# Minibinder variants against a bacterial phosphoenolpyruvate–glycerone phosphotransferase

The target is a bacterial phosphoenolpyruvate–glycerone phosphotransferase.

Target sequence: MSNSFKATAGGDMVRSVIKTIQANKEYLSEIDGLIGDGDHGINMNKGFTMTEERLRSETDIPLAKALKTLGRVLLMEIGGSMGPLYGTFFIEMSKQCDGKDEIDATTFASMLKAAIAGINSLGNAKVGDKTLMDTLIPAQEAFNVALEDDKPFAEALNDLKAAAEAGKESTRDLVAKIGRASRLGERSRGVLDAGATSCNLILQSMADSMLGLLA

Starting binder: GISPENRRKYRRALMRVFRLFGSSDEVVRKLEEFLVRYHGVEPDDAKAIFALGREAYLAEVAAQ

The two are predicted to dock like this:
């Protein structure tokens, strides 16, 4: 089992994330429609498909370039609050792997830290507020704990995946504290948060791609 | 209204985004929409925050 992968595999990783979002667009809009605007899946699909088109003619795209392209598209081309949040998420990750030929566990840990810091600069969501941060923060914590315990990159990725899934599921019983859904109060309980769900899909797909590259 | 503390916080956050994406009218419009929809900021307050934040960013760029 390798402990790093080539940055030039980044284009294929981002293409895998794109396919995952495209395949789940109706599900994401359905969840979003229960307590939100109902357009999260449609907006995500639009931005990720535009990115697919911009990356189509390129081979061996470094991870930083692929993430930067995606982040810029999401900010500029999709509506709703998730454009700035995911745009910042991907651009901050891009900055941490820019110029690296190999991506190791320390680099990926830095990418997650920067993504969280960027999102926190835009908002004040904490775990428990029913947002994408309910997925992202536990996932990053599990990854860091695994590295502190000297687990290999692949095992840390599996710990991240389990925590991301649990984080997403934890949003079902939360009352929304932020965004449009917060206006519903207790009526927002009982439904998964669409942002936490899309964040889990993104993290699962990235982790699966990295696990394949490390095998 | 937005407290002075929150105005300063949003302005600092916007500077970070401007450094990442630039400060074109389109970027400003996207971030104004974000403040209204995500944070519940009144549209006129969002416009005021961005006018000041964009001005500060452009002054920073000009000083480099």
């Amino acid at each position: 089992m390798s402990n790093s992968f080539k940055a030039t595999a980044g284009g294929d990783m981002v293409r895998s994330v794109i396919k995952t979002i495209q395949a789940n667009k109706e599900y994401l809009s359905e969840i979003d429609g229960l307590i939100g605007d109902g357009d999260h899946g449609i907006n995500m699909n639009k931005g990720f498909t535009m990115t697919e088109e911009r990356l189509r003619s390129e081979t061996d795209i470094p991870l930083a370039k692929a993430l930067k392209t995606l982040g810029r598209v999401l900010l500029m081309e999709i509506g709703g609050s998730m454009g700035p949040l995911y745009g910042t998420f991907f651009i901050e990750m891009s900055k941490q792997c820019d110029g690296k030929d190999e991506i190791d566990a320390t680099t990926f840990a830095s990418m997650l830290k920067a993504a969280i810091a960027g999102i926190n600069s835009l908002g004040n969501a904490k775990v428990g507020d029913k947002t994408l941060m309910d997925t992202l923060i536990p996932a990053q914590e599990a990854f860091n704990v695994a590295l502190e315990d000297d687990k290999p990159f692949a095992e840390a990725l599996n710990d991240l995946k389990a925590a991301a899934e649990a984080g997403k599921e934890s949003t079902r019983d939360l009352v929304a504290k932020i965004g449009r859904a917060s206006r519903l109060g207790e009526r927002s309980r009982g439904v998964l948060d669409a942002g936490a769900t899309s964040c889990n899909l993104i993290l699962q797909s990235m982790a699966d791609s990295m696990l394949g590259l490390l095998a | 209204g937005i407290s002075p503390e929150n105005r300063r916080k949003y302005r600092r956050a916007l500077m970070r985004v401007f450094r990442l994406f630039g400060s074109s009218d389109e970027v400003v419009r996207k971030l104004e929409e974000f403040l209204v929809r995500y944070h519940g900021v009144e549209p006129d307050d969002a416009k005021a925050i961005f006018a000041l934040g964009r001005e500060a960013y452009l002054a920073e760029v000009a000083a480099q």

All structures and binding outcomes here are computed predictions, untested by experiment.

## Contacts along binder helices 1 and 2

Round 1 makes H39L in helix 2, where the histidine hydrogen-bonds to the backbone of target Leu122 and rests against Gly123. Modelled in complex with the target, the variant is seemingly a weaker binder. It has no reliable pose, but leucine's inability to form that hydrogen bond is a plausible cause. The starting design remains the current lead.

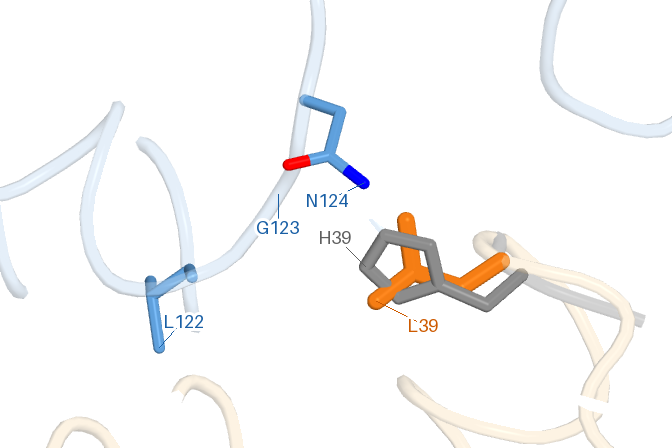
H39L beside target Leu122, Gly123 and Asn124, with the old side chain gray, the new one orange and target residues blue. Here and below, any dashes link polar atoms that lie close in one sampled model; the text counts only contacts that most of the models share.

Round 2 tests A13H in helix 1, replacing an alanine that touches target Ser121 and Leu122. Once it is made, the predicted interaction is about the same as in the current lead, which is kept. The histidine contacts target Ser121 and bonds to its backbone, perhaps offsetting the loss of the Leu122 contact and of one between binder Leu31 and target Pro84.

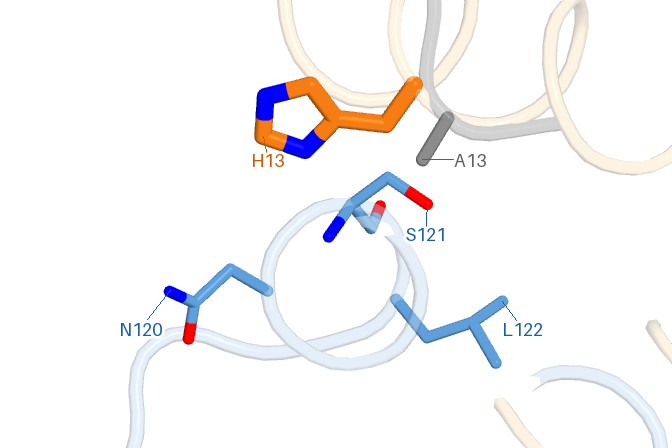
A13H beside target Asn120, Ser121 and Leu122.

In round 3, F21A removes a helix 1 ring seated among target Arg72, Leu75, Gly87, Thr88 and Ile91. The prediction, in short, is worse binding, and the substitution is dropped. The variant cannot be placed with confidence, though alanine is presumably too small to fill this largely nonpolar pocket.

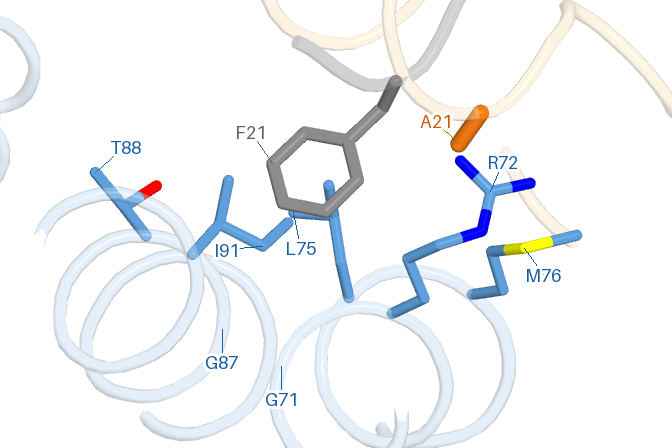
F21A among target Arg72, Leu75, Gly87, Thr88 and Ile91.

Round 4 applies Y38V to a helix 2 tyrosine lying against target Ser81, Leu85 and Ile178. With Y38V, predicted binding weakens, so tyrosine stays. The new contacts are uncertain, but a short, branched valine probably cannot span the surface that the ring covers.

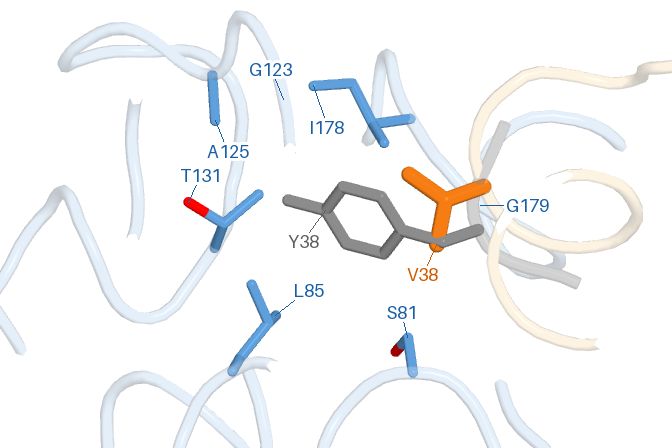
Y38V near target Ser81, Leu85, Ile178 and Gly179.

Round 5 introduces K30G in helix 2, where the lysine lies along target Met76 and hydrogen-bonds to the backbone of Ile78. K30G is predicted to impair binding and is set aside. No dependable pose emerges. Glycine offers no side chain for either contact and may also loosen the helix.

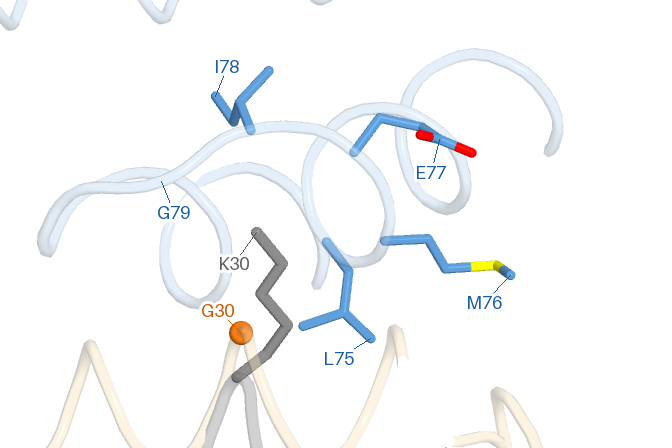
K30G near target Met76, Glu77 and Ile78.

## The binder's salt bridges

Round 6 makes R37A in helix 2. Binder Arg37 forms a salt bridge with the target's Asp37, but also sits near the positive charge of target Arg180. The modelled variant appears to be a stronger binder and becomes the current lead. The alanine rests on target Gly80, and binder Lys30 gains a hydrogen bond to the backbone of target Met76. Relief of charge repulsion may outweigh the lost salt bridge.

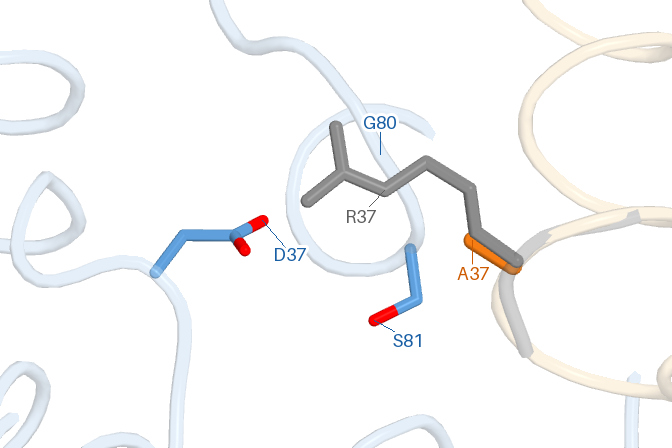
R37A beside target Asp37, Gly80 and Ser81.

Round 7 tests R16H in helix 1, where the arginine forms a salt bridge with target Glu92. Once R16H is made, the computed interaction is strengthened, and the current lead now carries R16H+R37A. The histidine hydrogen-bonds to target Glu92 and packs against Gly118 and Ser121, while binder Ala37 picks up target Ser81. A compact ring seems to suit this site because it adds packing while keeping the polar partner.

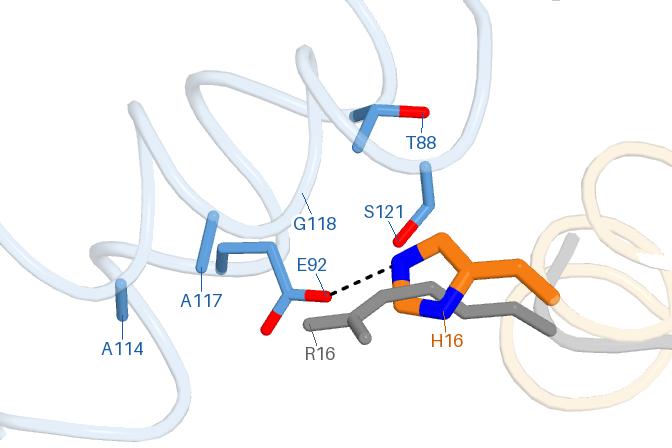
R16H beside target Glu92, Gly118 and Ser121.

## Aromatic positions and binder helix 3

Round 8 introduces Y38Q. In the current lead, the tyrosine contacts target Ser81, Leu85, Gly123 and Ile178, and shares a backbone hydrogen bond with Gly179. In brief, far worse binding is expected, and the substitution is rejected. Glutamine keeps the target Ser81, Ile178 and Gly179 contacts and hydrogen-bonds to Ser81, but loses Leu85 and Gly123. Together with Y38V, this suggests that the site needs the broad face of a ring.

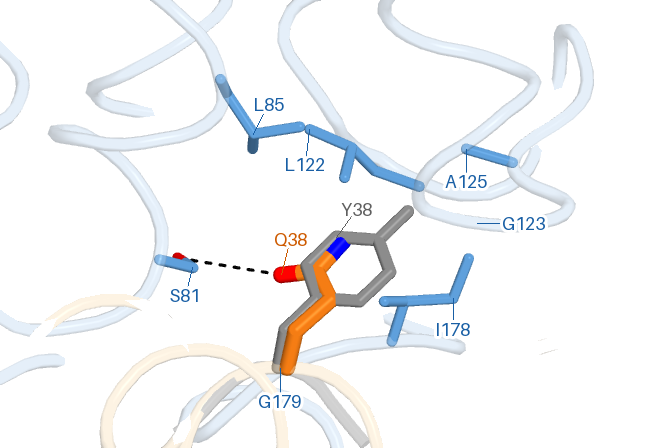
Y38Q among target Ser81, Leu85, Gly123, Ile178 and Gly179.

Round 9 places A56E in helix 3, at an alanine with no persistent target contact. With A56E, predicted binding holds steady, and the current lead is unchanged. The glutamate does not engage the target either, which probably explains why its charge matters little.

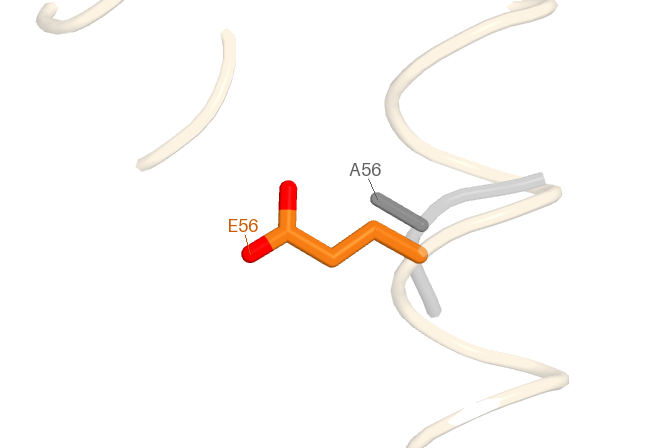
A56E, with no target residue close enough to be drawn.

In round 10, F21N replaces the ring lodged among target Arg72, Leu75, Gly87, Thr88 and Ile91. F21N is predicted to impair binding severely and is discarded. Asparagine reaches only target Leu75. Binder Val17 gains contact with that leucine, but binder Val27 loses it, and binder Leu20 and Lys30 also give up interactions. A small polar amide appears poorly matched to this pocket.

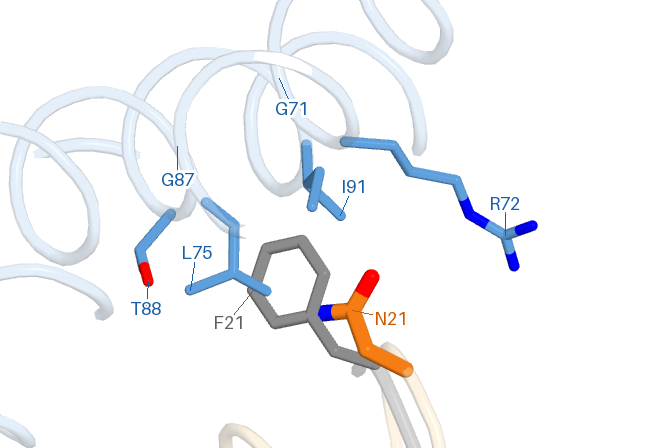
F21N among target Arg72, Leu75, Thr88 and Ile91.

Round 11 makes F50V in helix 3, at a phenylalanine with no lasting target contact. In the modelled complex, the variant is seemingly a far stronger binder, and the current lead becomes R16H+R37A+F50V. The valine makes no steady target contact either, but binder Arg12 gains a hydrogen bond to target Asn124, and binder His16 reaches target Leu122. Altered packing within the binder may let helix 1 settle differently, although the contacts alone do not explain so large a change.

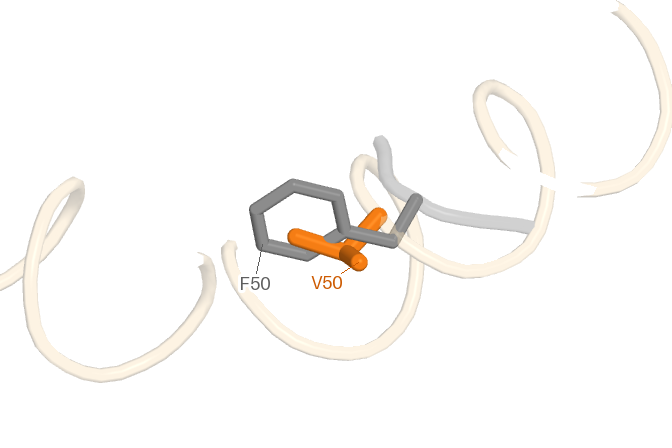
F50V, with no target residue close enough to be drawn.

Round 12 tests F34S in helix 2, where the ring lies against target Ser81, Pro84, Leu85 and Leu122. Once it is made, the predicted interaction is badly undermined, so phenylalanine is retained. The variant's placement is unresolved, but a small polar serine would probably leave this hydrophobic patch uncovered.

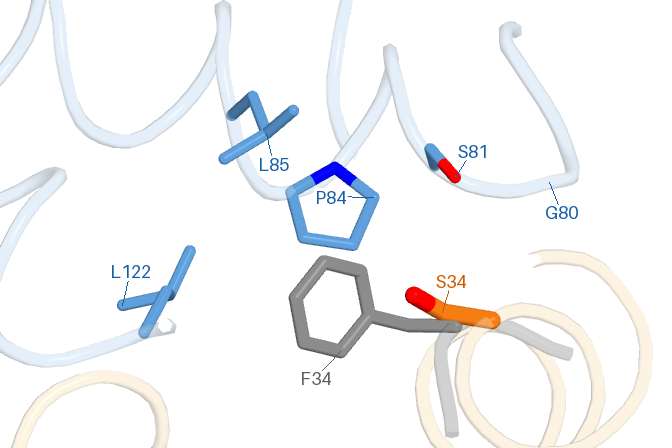
F34S laid onto the earlier design's pose, near target Ser81, Pro84, Leu85 and Leu122.

## Helix 1 beside target Ser121 to Asn124

Round 13 applies R12K to the arginine that hydrogen-bonds to target Asn124. The short version is that no real change in binding is expected, and arginine stays. Lysine gives up the bond and leans on target Ser121 instead, which suggests that this bond alone does not account for the effect of F50V.

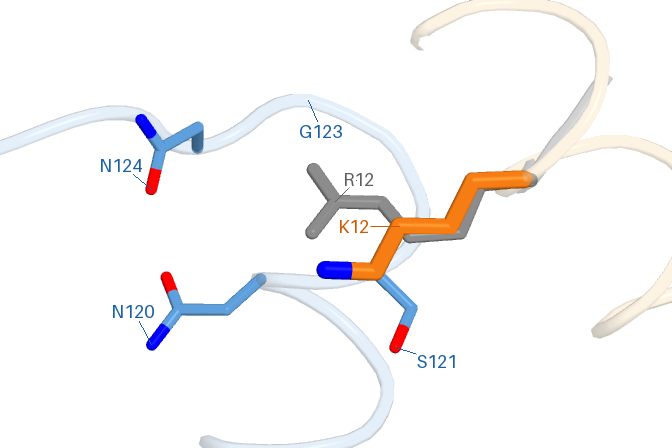
R12K near target Ser121 and Asn124.

Round 14 introduces A13D at an alanine that now touches only target Leu122. With A13D, computed binding weakens sharply, and the current lead stands. Aspartate shifts to target Ser121, binder Arg12 loses target Asn124, and binder His16 loses target Gly118 and Leu122. The likely cost is a charge held against a nonpolar surface, along with the disturbance to its neighbours.

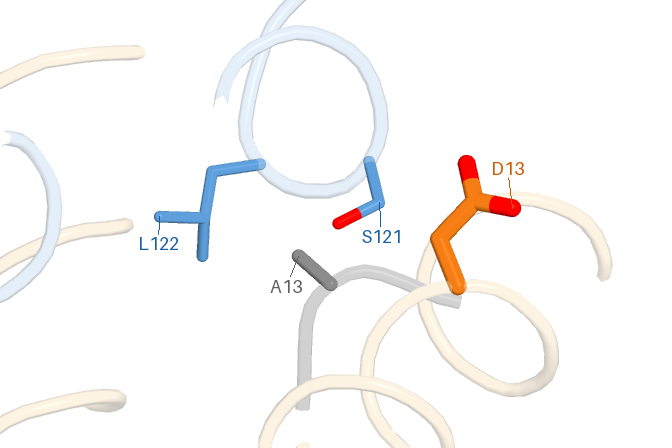
A13D beside target Ser121 and Leu122.

## Sites facing target Arg180, Leu75 and Leu122

Round 15 makes A37D, where the alanine rests on target Gly80. A37D probably makes no difference to predicted binding and is not adopted. The aspartate keeps that contact, hydrogen-bonds to target Ser81, and forms a salt bridge and a backbone hydrogen bond with target Arg180. The cost of shedding water, or repulsion from the target's own Asp37, may cancel these gains. Removing arginine from this position seems to matter more than adding polar contacts.

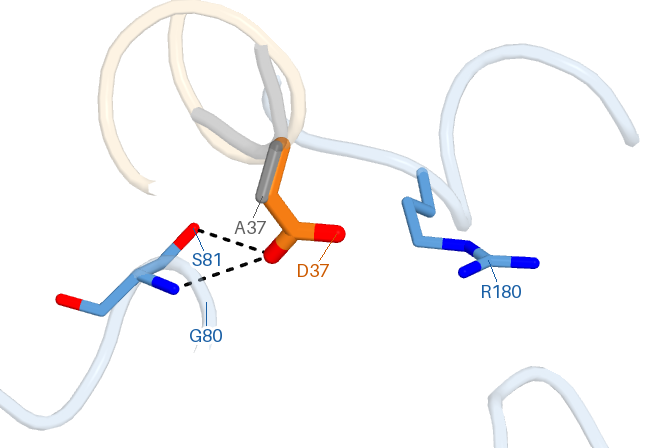
A37D beside target Gly80, Ser81 and Arg180.

Round 16 tests F21M, with the ring still among target Arg72, Leu75, Gly87, Thr88 and Ile91. The modelled variant is seemingly no different as a binder, and phenylalanine is kept. Methionine contacts target Arg72, Leu75 and Met76. Elsewhere, binder Arg12, Ala13 and Leu20 gain hydrogen bonds, while binder His16, Val17 and Tyr38 lose some packing. Set against alanine and asparagine, this result implies that nonpolar bulk matters more here than aromaticity.

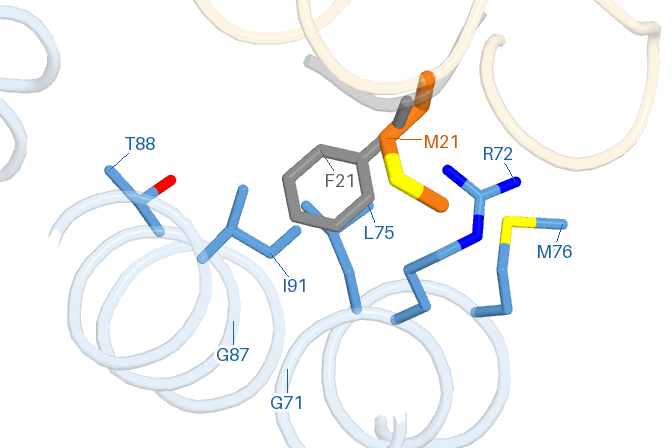
F21M among target Arg72, Leu75, Met76 and Ile91.

In round 17, A13I replaces the alanine lying against target Leu122. Once it is made, the computed interaction is weakened, so alanine remains. Isoleucine still touches that leucine, and binder His16 gains a hydrogen bond to target Ser121, but binder Arg12 and His16 lose the same contacts as with A13D. The branched side chain may displace its neighbours. Size alone is an unlikely explanation, since histidine is tolerated here in the starting design.

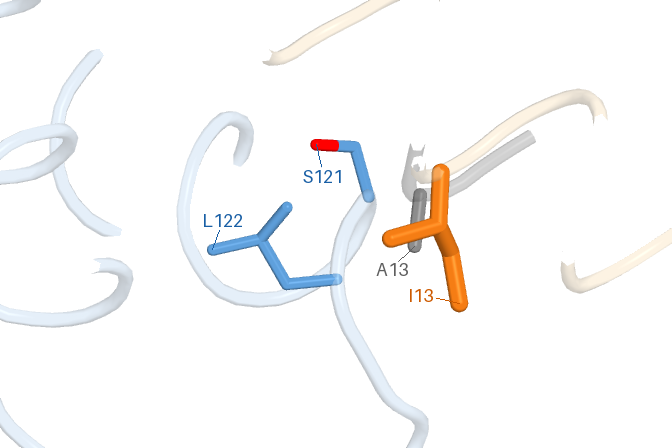
A13I beside target Ser121 and Leu122.

## The interface as a whole

The best design of the series is R16H+R37A+F50V. It has a confidently modelled interface and is predicted to bind far better than the starting design.

Final binder: GISPENRRKYRRALMHVFRLFGSSDEVVRKLEEFLVAYHGVEPDDAKAIVALGREAYLAEVAAQ

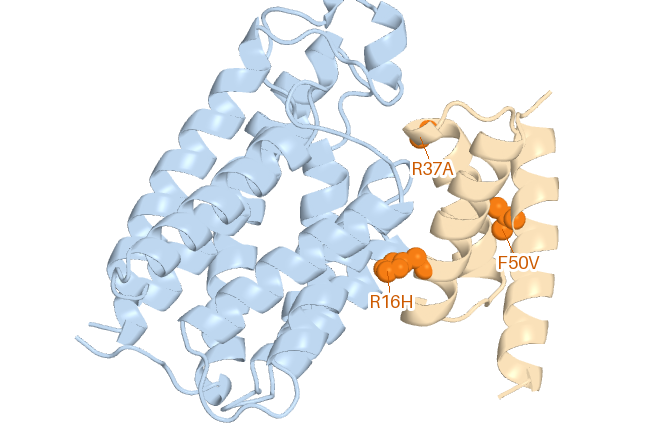
The whole final complex, with the target pale blue, the binder pale orange and the R16H+R37A+F50V side chains as orange spheres.

The predictions favor an interface carried by large side chains at binder positions 21, 34 and 38. Position 21 takes phenylalanine or methionine beside target Leu75, Phe34 covers target Pro84, Leu85 and Leu122, and Tyr38 spans target Ser81, Leu85 and Ile178. The smaller or polar replacements tried at these positions all weaken predicted binding.

Around this core, the models favor binder His39 for its bond to the target Leu122 backbone, binder Lys30 against target Met76, and histidine over arginine at binder position 16, facing target Glu92. Binder position 37, near target Arg180, does better with alanine than with arginine and accepts aspartate about as well. Alanine suits binder position 13, and either arginine or lysine serves at 12. Away from the interface, valine is strongly preferred to phenylalanine at binder position 50. The predictions argue against aspartate or isoleucine at binder position 13, glycine at 30 and leucine at 39.